Engineer: The target is a thioesterase domain-containing protein from Penicillium.

Target sequence: MMNSLLQGYRPTFKPHPLGREAESLLLLSPAQQMCYYNGKLFGGYIALLMDRIIADCCKPAVTAYLNTSYLQSVPPTAPILLRAWPDRVEGRKIFLKGSLQIPGKASQDWIEAVKTEALFIGPKDPE

Starting nanobody, numbered sequentially along the chain: QVQLVESGGGVVQAGGSLRLSCAASGSGAIILVTAWYRQAPGNVRRLVAAILLDTGVTNYEDSVRGRFTISRDNAENTVSLQMNSLKPEDTAIYYCNVFYRRLNSGRFYSSWGQGTQVTVSS

Predicted starting complex, target first:
Amino acid sequence: MMNSLLQGYRPTFKPHPLGREAESLLLLSPAQQMCYYNGKLFGGYIALLMDRIIADCCKPAVTAYLNTSYLQSVPPTAPILLRAWPDRVEGRKIFLKGSLQIPGKASQDWIEAVKTEALFIGPKDPE
Amino acid sequence: QVQLVESGGGVVQAGGSLRLSCAASGSGAIILVTAWYRQAPGNVRRLVAAILLDTGVTNYEDSVRGRFTISRDNAENTVSLQMNSLKPEDTAIYYCNVFYRRLNSGRFYSSWGQGTQVTVSS
């Protein structure tokens, strides 16, 4: 089940002073195009995608919170760019940011449709 | 930069067909998605169809589903839009758009073609 929800998800990484940044360009299959309302990708599914791209910056840390702002509707048929990067680290607390971007109109390359601020908690023991 | 050339537009009667082609060229980039957009007079540019080049996954806007087919031709840098059962409301400038990653930076970019006119007369 989780593999089908993440079909086509394939992040790339860049070094960051606090760990790594992650990006994934994703074109959803028809089975992934979940809409509660016509033409708008389901917000719960968006939150799943945001949690995944953010987690890829800081594995094996676990989600403490995921504060997601839905700035514009996301068409289910458009390509989406997921991005995540660390913001600050305080002991085991890893604060991260995420962005879901969609292709812009002729005057812009990308529009930020969703942004996320997150806290992930690293393991107590480095076992 | 990735450069795009669209071809195949023209004038056709309602119920007819056209095949658009988008050829991409450029070095230092991996093209990941090719999409067709269209813009009717007085309207915003809207997505028509997209294809993810490594898996073949396709998406279509609802109004063209079942009538239009986006596909990758045998040449890796060429993507076509087969448009069947054309209607007057399909009249628009059709733009090819590619989403690619530059090898030197790993960052994502897009490039637009110049557009090709499709006119469907009743």

Analyst: All structures and outcomes here are predictions, so experiments might show something different.

Engineer: The first round makes V33W, A50L, L52Y and G106Y in the binder. What happens?

Analyst: The predicted effect is strongly negative. Originally, Val33 in CDR1 rests on target Leu25 and Ala50 in CDR2 on target Leu27, while binder Leu52 and Gly106 only graze the surface. The variant has no reliable pose. All four side chains grow, so crowding is plausible.

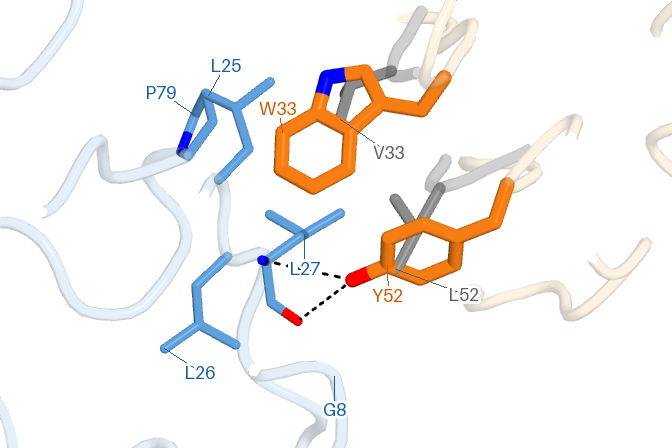
V33W and L52Y near target Leu25, Leu27 and Pro79, with old side chains gray, new ones orange and target residues blue. Throughout, dashed lines are the polar contacts of just the one model drawn; the text goes by what most predictions agree on, which may be fewer bonds.

Engineer: What about F99Y, G106K, R107I and S110T, all in CDR3?

Analyst: Against the start, still the running best, they are computed to be very unfavorable. Binder Phe99 sits among target Leu25, Pro79, Pro103 and Trp110. A hydroxyl may suit that nonpolar patch poorly, but the variant cannot be placed confidently, and any of the four could be responsible.

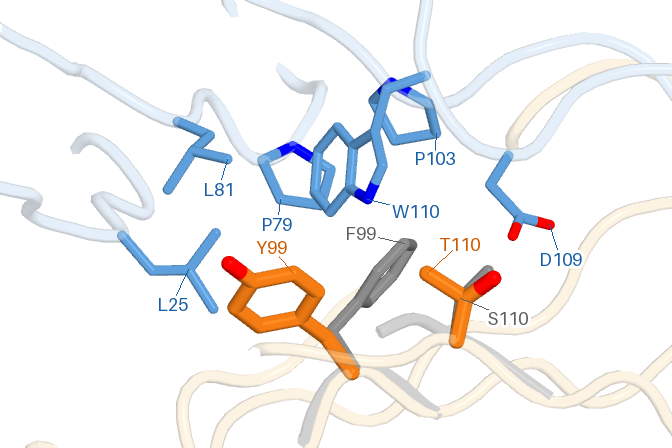
F99Y and S110T, laid onto the earlier pose, with target Leu25, Pro79 and Trp110.

Engineer: And V57E alone, in CDR2?

Analyst: Its predicted effect is negative. Binder Val57 only brushes target Leu27, and with glutamate no dependable pose emerges. A charge beside that leucine may be costly, though so light a contact explains little.

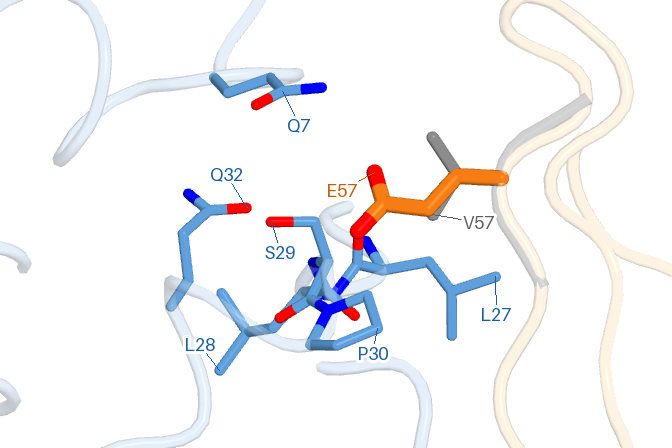
V57E, laid onto the earlier pose, near target Leu27, Leu28 and Pro30.

Engineer: How do D54P, V57Y, F99E and G106I fare?

Analyst: They are computed to be highly unfavorable, leaving the pose uncertain. Binder Asp54, Val57 and Gly106 had only marginal contacts. Putting a charge where Phe99 met the target's nonpolar patch is a likely cost, though proline could also distort CDR2.

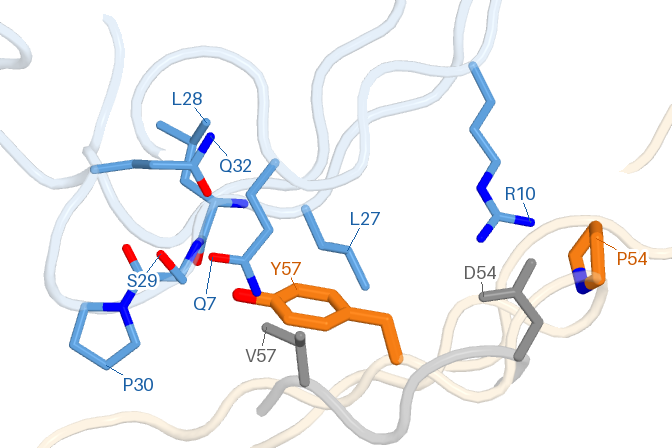
V57Y and D54P near target Arg10, Leu27 and Pro30.

Engineer: Next come V33F, L52Y, R107N and F108H.

Analyst: The predicted effect is large and negative, with no convincing placement. Removing binder Arg107 should ease repulsion from target Lys14 and Arg83. However, binder Phe108, which lay against target Glu23, Leu25 and Leu81, becomes more polar, and two aromatic rings arrive elsewhere, perhaps outweighing any relief.

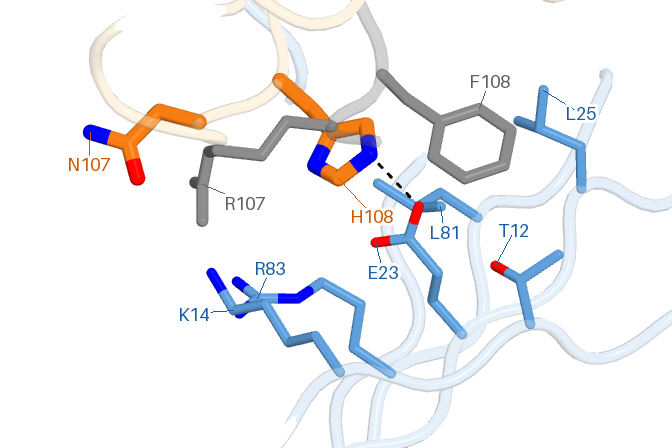
F108H and R107N with target Lys14, Glu23, Leu81 and Arg83.

Engineer: What do L52P, V57K, G106N and F108L do?

Analyst: This set is also computed to be very unfavorable, and its pose is unresolved. Of the replaced binder residues, only Phe108 made substantial contact. Losing its ring might matter, but so might a proline or a new charge in CDR2.

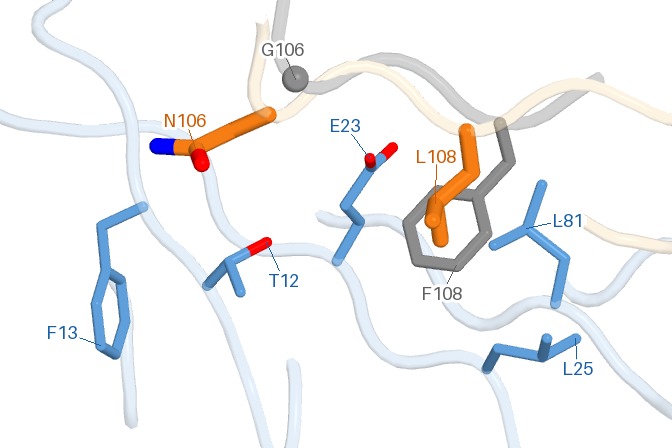
F108L and G106N near target Thr12, Glu23 and Leu81.

Engineer: And F99I, S105D, R107K and F108I?

Analyst: The predicted effect is strongly positive, and all four carry forward into the running best. Binder Ile99 retains target Leu25, Pro79 and Trp110 but releases Pro103, while Ile108 retains target Glu23 and Leu81. Binder Asp105 makes a backbone hydrogen bond to target Lys14, which serine only skimmed. Binder Lys107, though still positive, no longer shows arginine's close approach to like charges.

Elsewhere, binder Gln1 and Tyr109 engage target Gln108, and binder Arg45 bonds to the backbone of target Lys105. CDR3 may simply settle better, but no single substitution can take the credit.

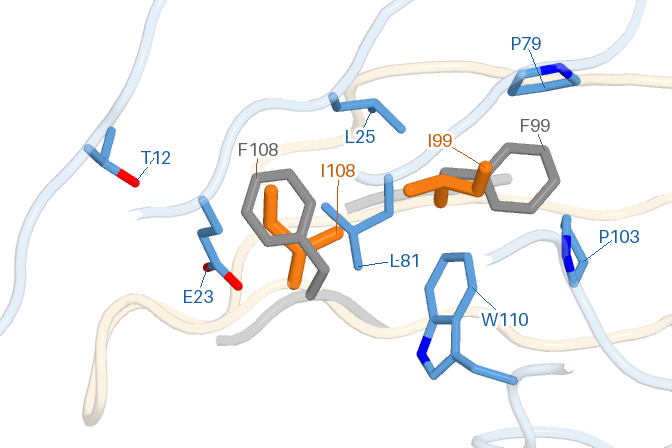
F108I and F99I with target Glu23, Leu25, Pro79, Leu81 and Trp110.

Engineer: What does V57E do on this background?

Analyst: It is computed to be strongly unfavorable. Where valine grazed target Leu27, glutamate forms a salt bridge with target Arg10. Yet the binder loses the Gln1 and Arg45 hydrogen bonds, and its Leu47 leaves target Ala78. An exposed salt bridge may not repay the cost of shedding water and shifting the interface.

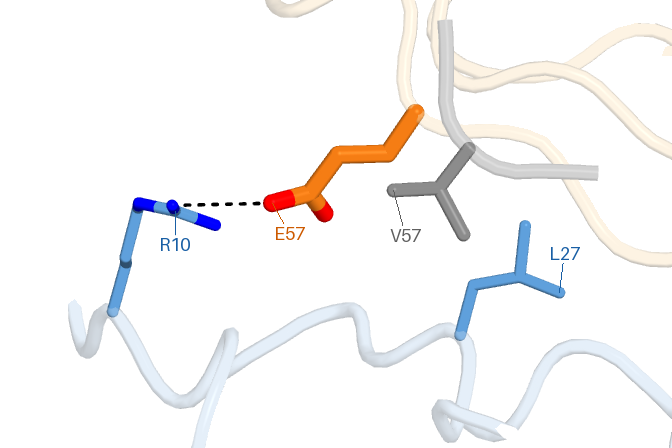
V57E with target Arg10 and Leu27.

Engineer: How about A50S, K107R, Y109S and S110V?

Analyst: Together their predicted effect is negative. Binder Ser50 largely gives up target Leu27, Ser109 loses tyrosine's contact with target Gln108, and Arg107 again approaches target Lys14 and Arg83. Binder Val110 adds packing against target Pro103 and Asp109, apparently too little to compensate.

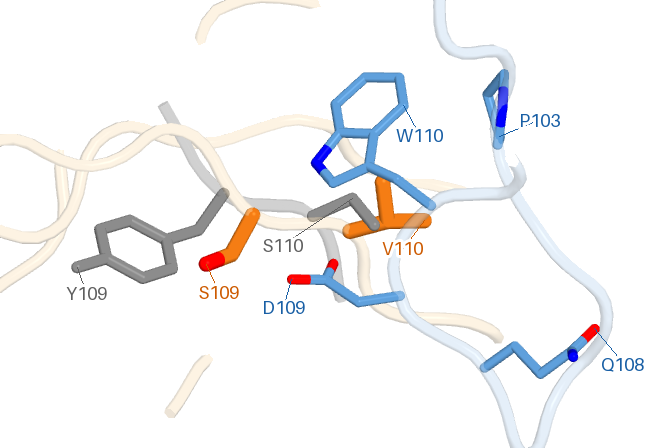
S110V and Y109S with target Pro103, Gln108, Asp109 and Trp110.

Engineer: The next round has A29I, V33A, I99F and G106S.

Analyst: The predicted effect is about neutral, so the running best stays. Binder position 29 makes no stable contact either way, and Ala33 loses valine's packing on target Leu25 and Pro79. Meanwhile, binder Phe99 regains target Pro103, and Ser106 reaches target Thr12 and Phe13. Gains and losses may cancel.

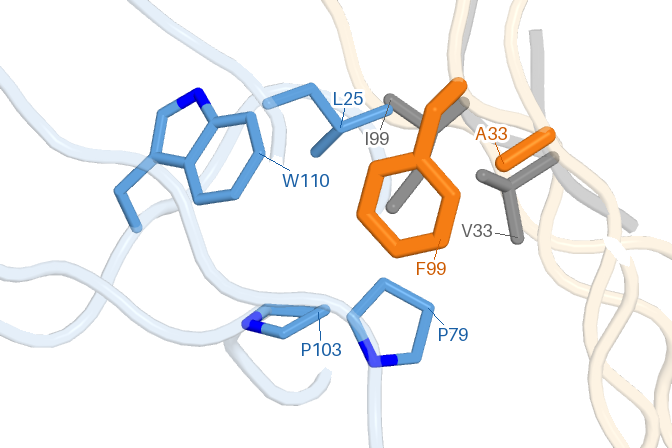
I99F and V33A with target Leu25, Pro79, Pro103 and Trp110.

Engineer: What follows from I51P, N97Y, I99Y and Y100S?

Analyst: They are computed to be very unfavorable, with no trustworthy pose. Tyrosine again replaces a nonpolar binder residue facing target Leu25, Pro79 and Trp110. The other three positions hardly met the target, so those changes may disturb the nanobody's own structure.

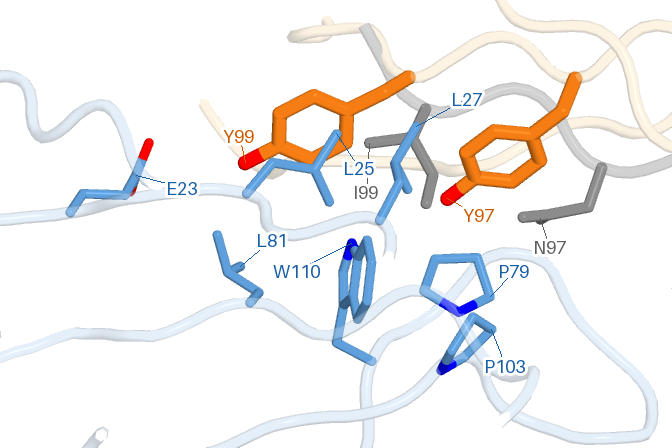
I99Y and N97Y near target Leu25, Pro79, Pro103 and Trp110.

Engineer: And V33I, I51L, N59Y and S111F?

Analyst: Here the predicted effect is negative. Binder Asn59 in CDR2 hydrogen-bonds to target Gln33 and the backbones of Leu28 and Thr77. Tyrosine trades those bonds for packing along target Leu27 to Pro30. That may be the main cost, despite binder Ile33 reaching target Leu27 and Phe111 settling on target Ser107.

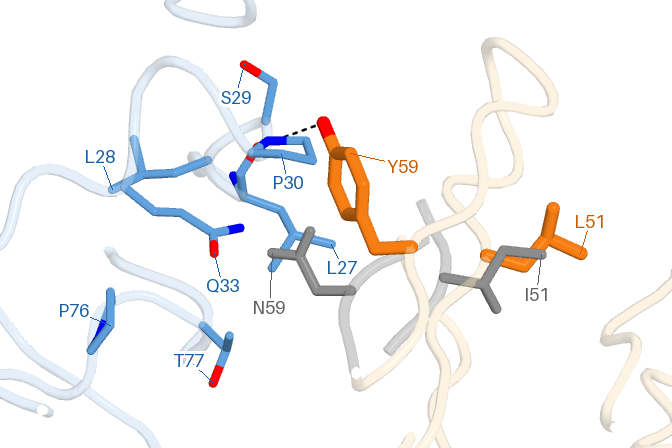
N59Y and I51L with target Leu27, Leu28, Gln33 and Thr77.

Engineer: What about V33A, N104G, G106S and S110Q?

Analyst: They are computed to make little difference and are not kept. Binder Gln110 adds packing on target Pro103 and bonds to the target backbone from Ser107 to Asp109. The smaller Ala33 again sheds contact, possibly offsetting that, while binder positions 104 and 106 stay peripheral.

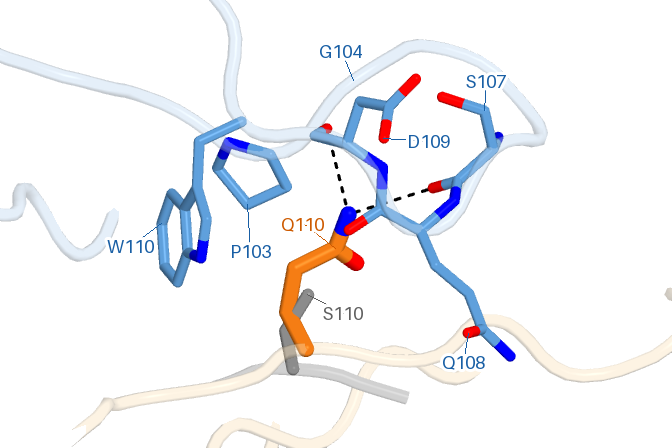
S110Q with target Pro103, Ser107, Gln108, Asp109 and Trp110.

Engineer: And S110H alone?

Analyst: It is computed to be favorable and joins the running best. Histidine keeps serine's backbone pairing with target Gln108 and contact with Trp110. It adds packing on target Pro103, Ser107, Gln108 and Asp109, plus a hydrogen bond to the Asp109 backbone. Binder Trp112 replaces Arg45 in bonding to the backbone of target Lys105. A flat, polar ring plausibly suits this loop by packing and bonding at once.

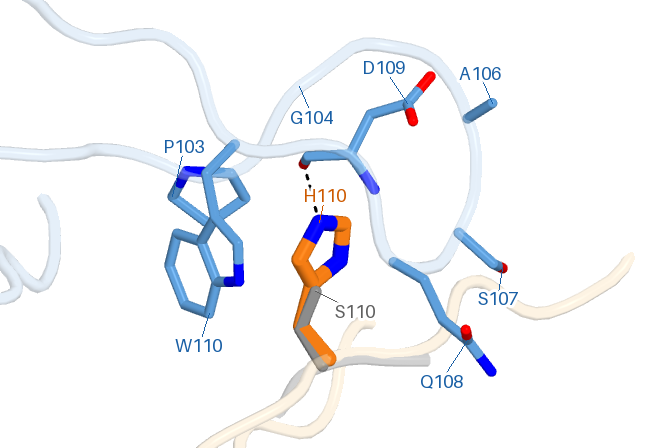
S110H with target Pro103, Ser107, Gln108, Asp109 and Trp110.

Engineer: How do I51Q, T55R, N97D and D105N compare?

Analyst: Their predicted effect is strongly negative, and the binder adopts a different pose. Its Asn105 lacks aspartate's backbone bond to target Lys14, while its Arg55 and Asp97 find no lasting partners. Replacing the normally buried Ile51 with glutamine might unsettle CDR2, but the causes cannot be separated.

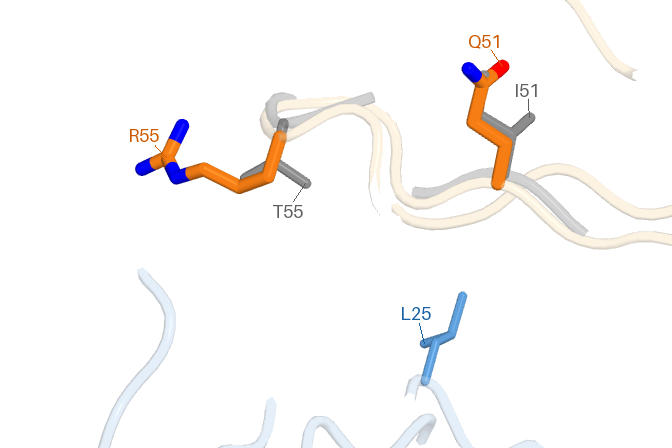
T55R and I51Q near target Leu25, with the old binder laid onto the variant's pose.

Engineer: Which design is best overall?

Analyst: The one carrying F99I, S105D, R107K, F108I and S110H, computed to be far more favorable than the start: QVQLVESGGGVVQAGGSLRLSCAASGSGAIILVTAWYRQAPGNVRRLVAAILLDTGVTNYEDSVRGRFTISRDNAENTVSLQMNSLKPEDTAIYYCNVIYRRLNDGKIYHSWGQGTQVTVSS

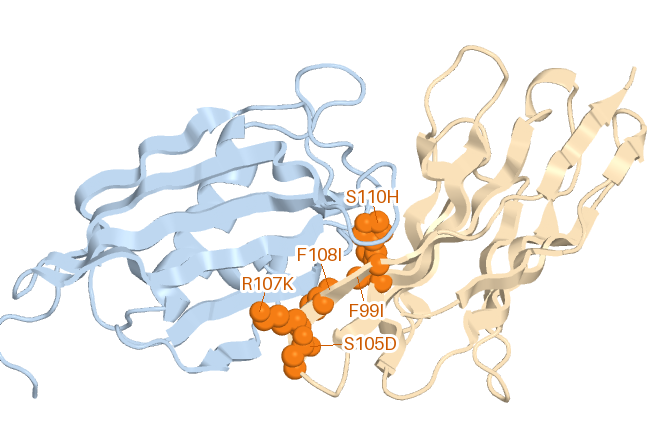
The whole final complex, with the target pale blue, the binder pale orange and side chains that differ from the start as orange spheres.

Engineer: What does this target want from a binder?

Analyst: The predictions favor nonpolar side chains over target Leu25, Leu27, Pro79, Leu81 and Trp110, supplied by binder Leu32, Val33, Ala50, Ile99 and Ile108. Phenylalanine also appears tolerable at 99. Beside that patch, they favor binder Leu47 against target Thr77 and Ala78, a compact hydrogen-bonding Asn59, and His110 with Trp112 along the target loop from Pro103 to Trp110. Binder Asp54 and Arg101 add modelled salt bridges to target Arg10 and Glu23, respectively.

The predictions disfavor glutamate at binder position 57, even when it makes a salt bridge. More tentatively, since these changes came in groups, they disfavor tyrosine or glutamate at 99, aromatic bulk at 33 and 52, proline in CDR2, and arginine at 107 near the target's positive charges.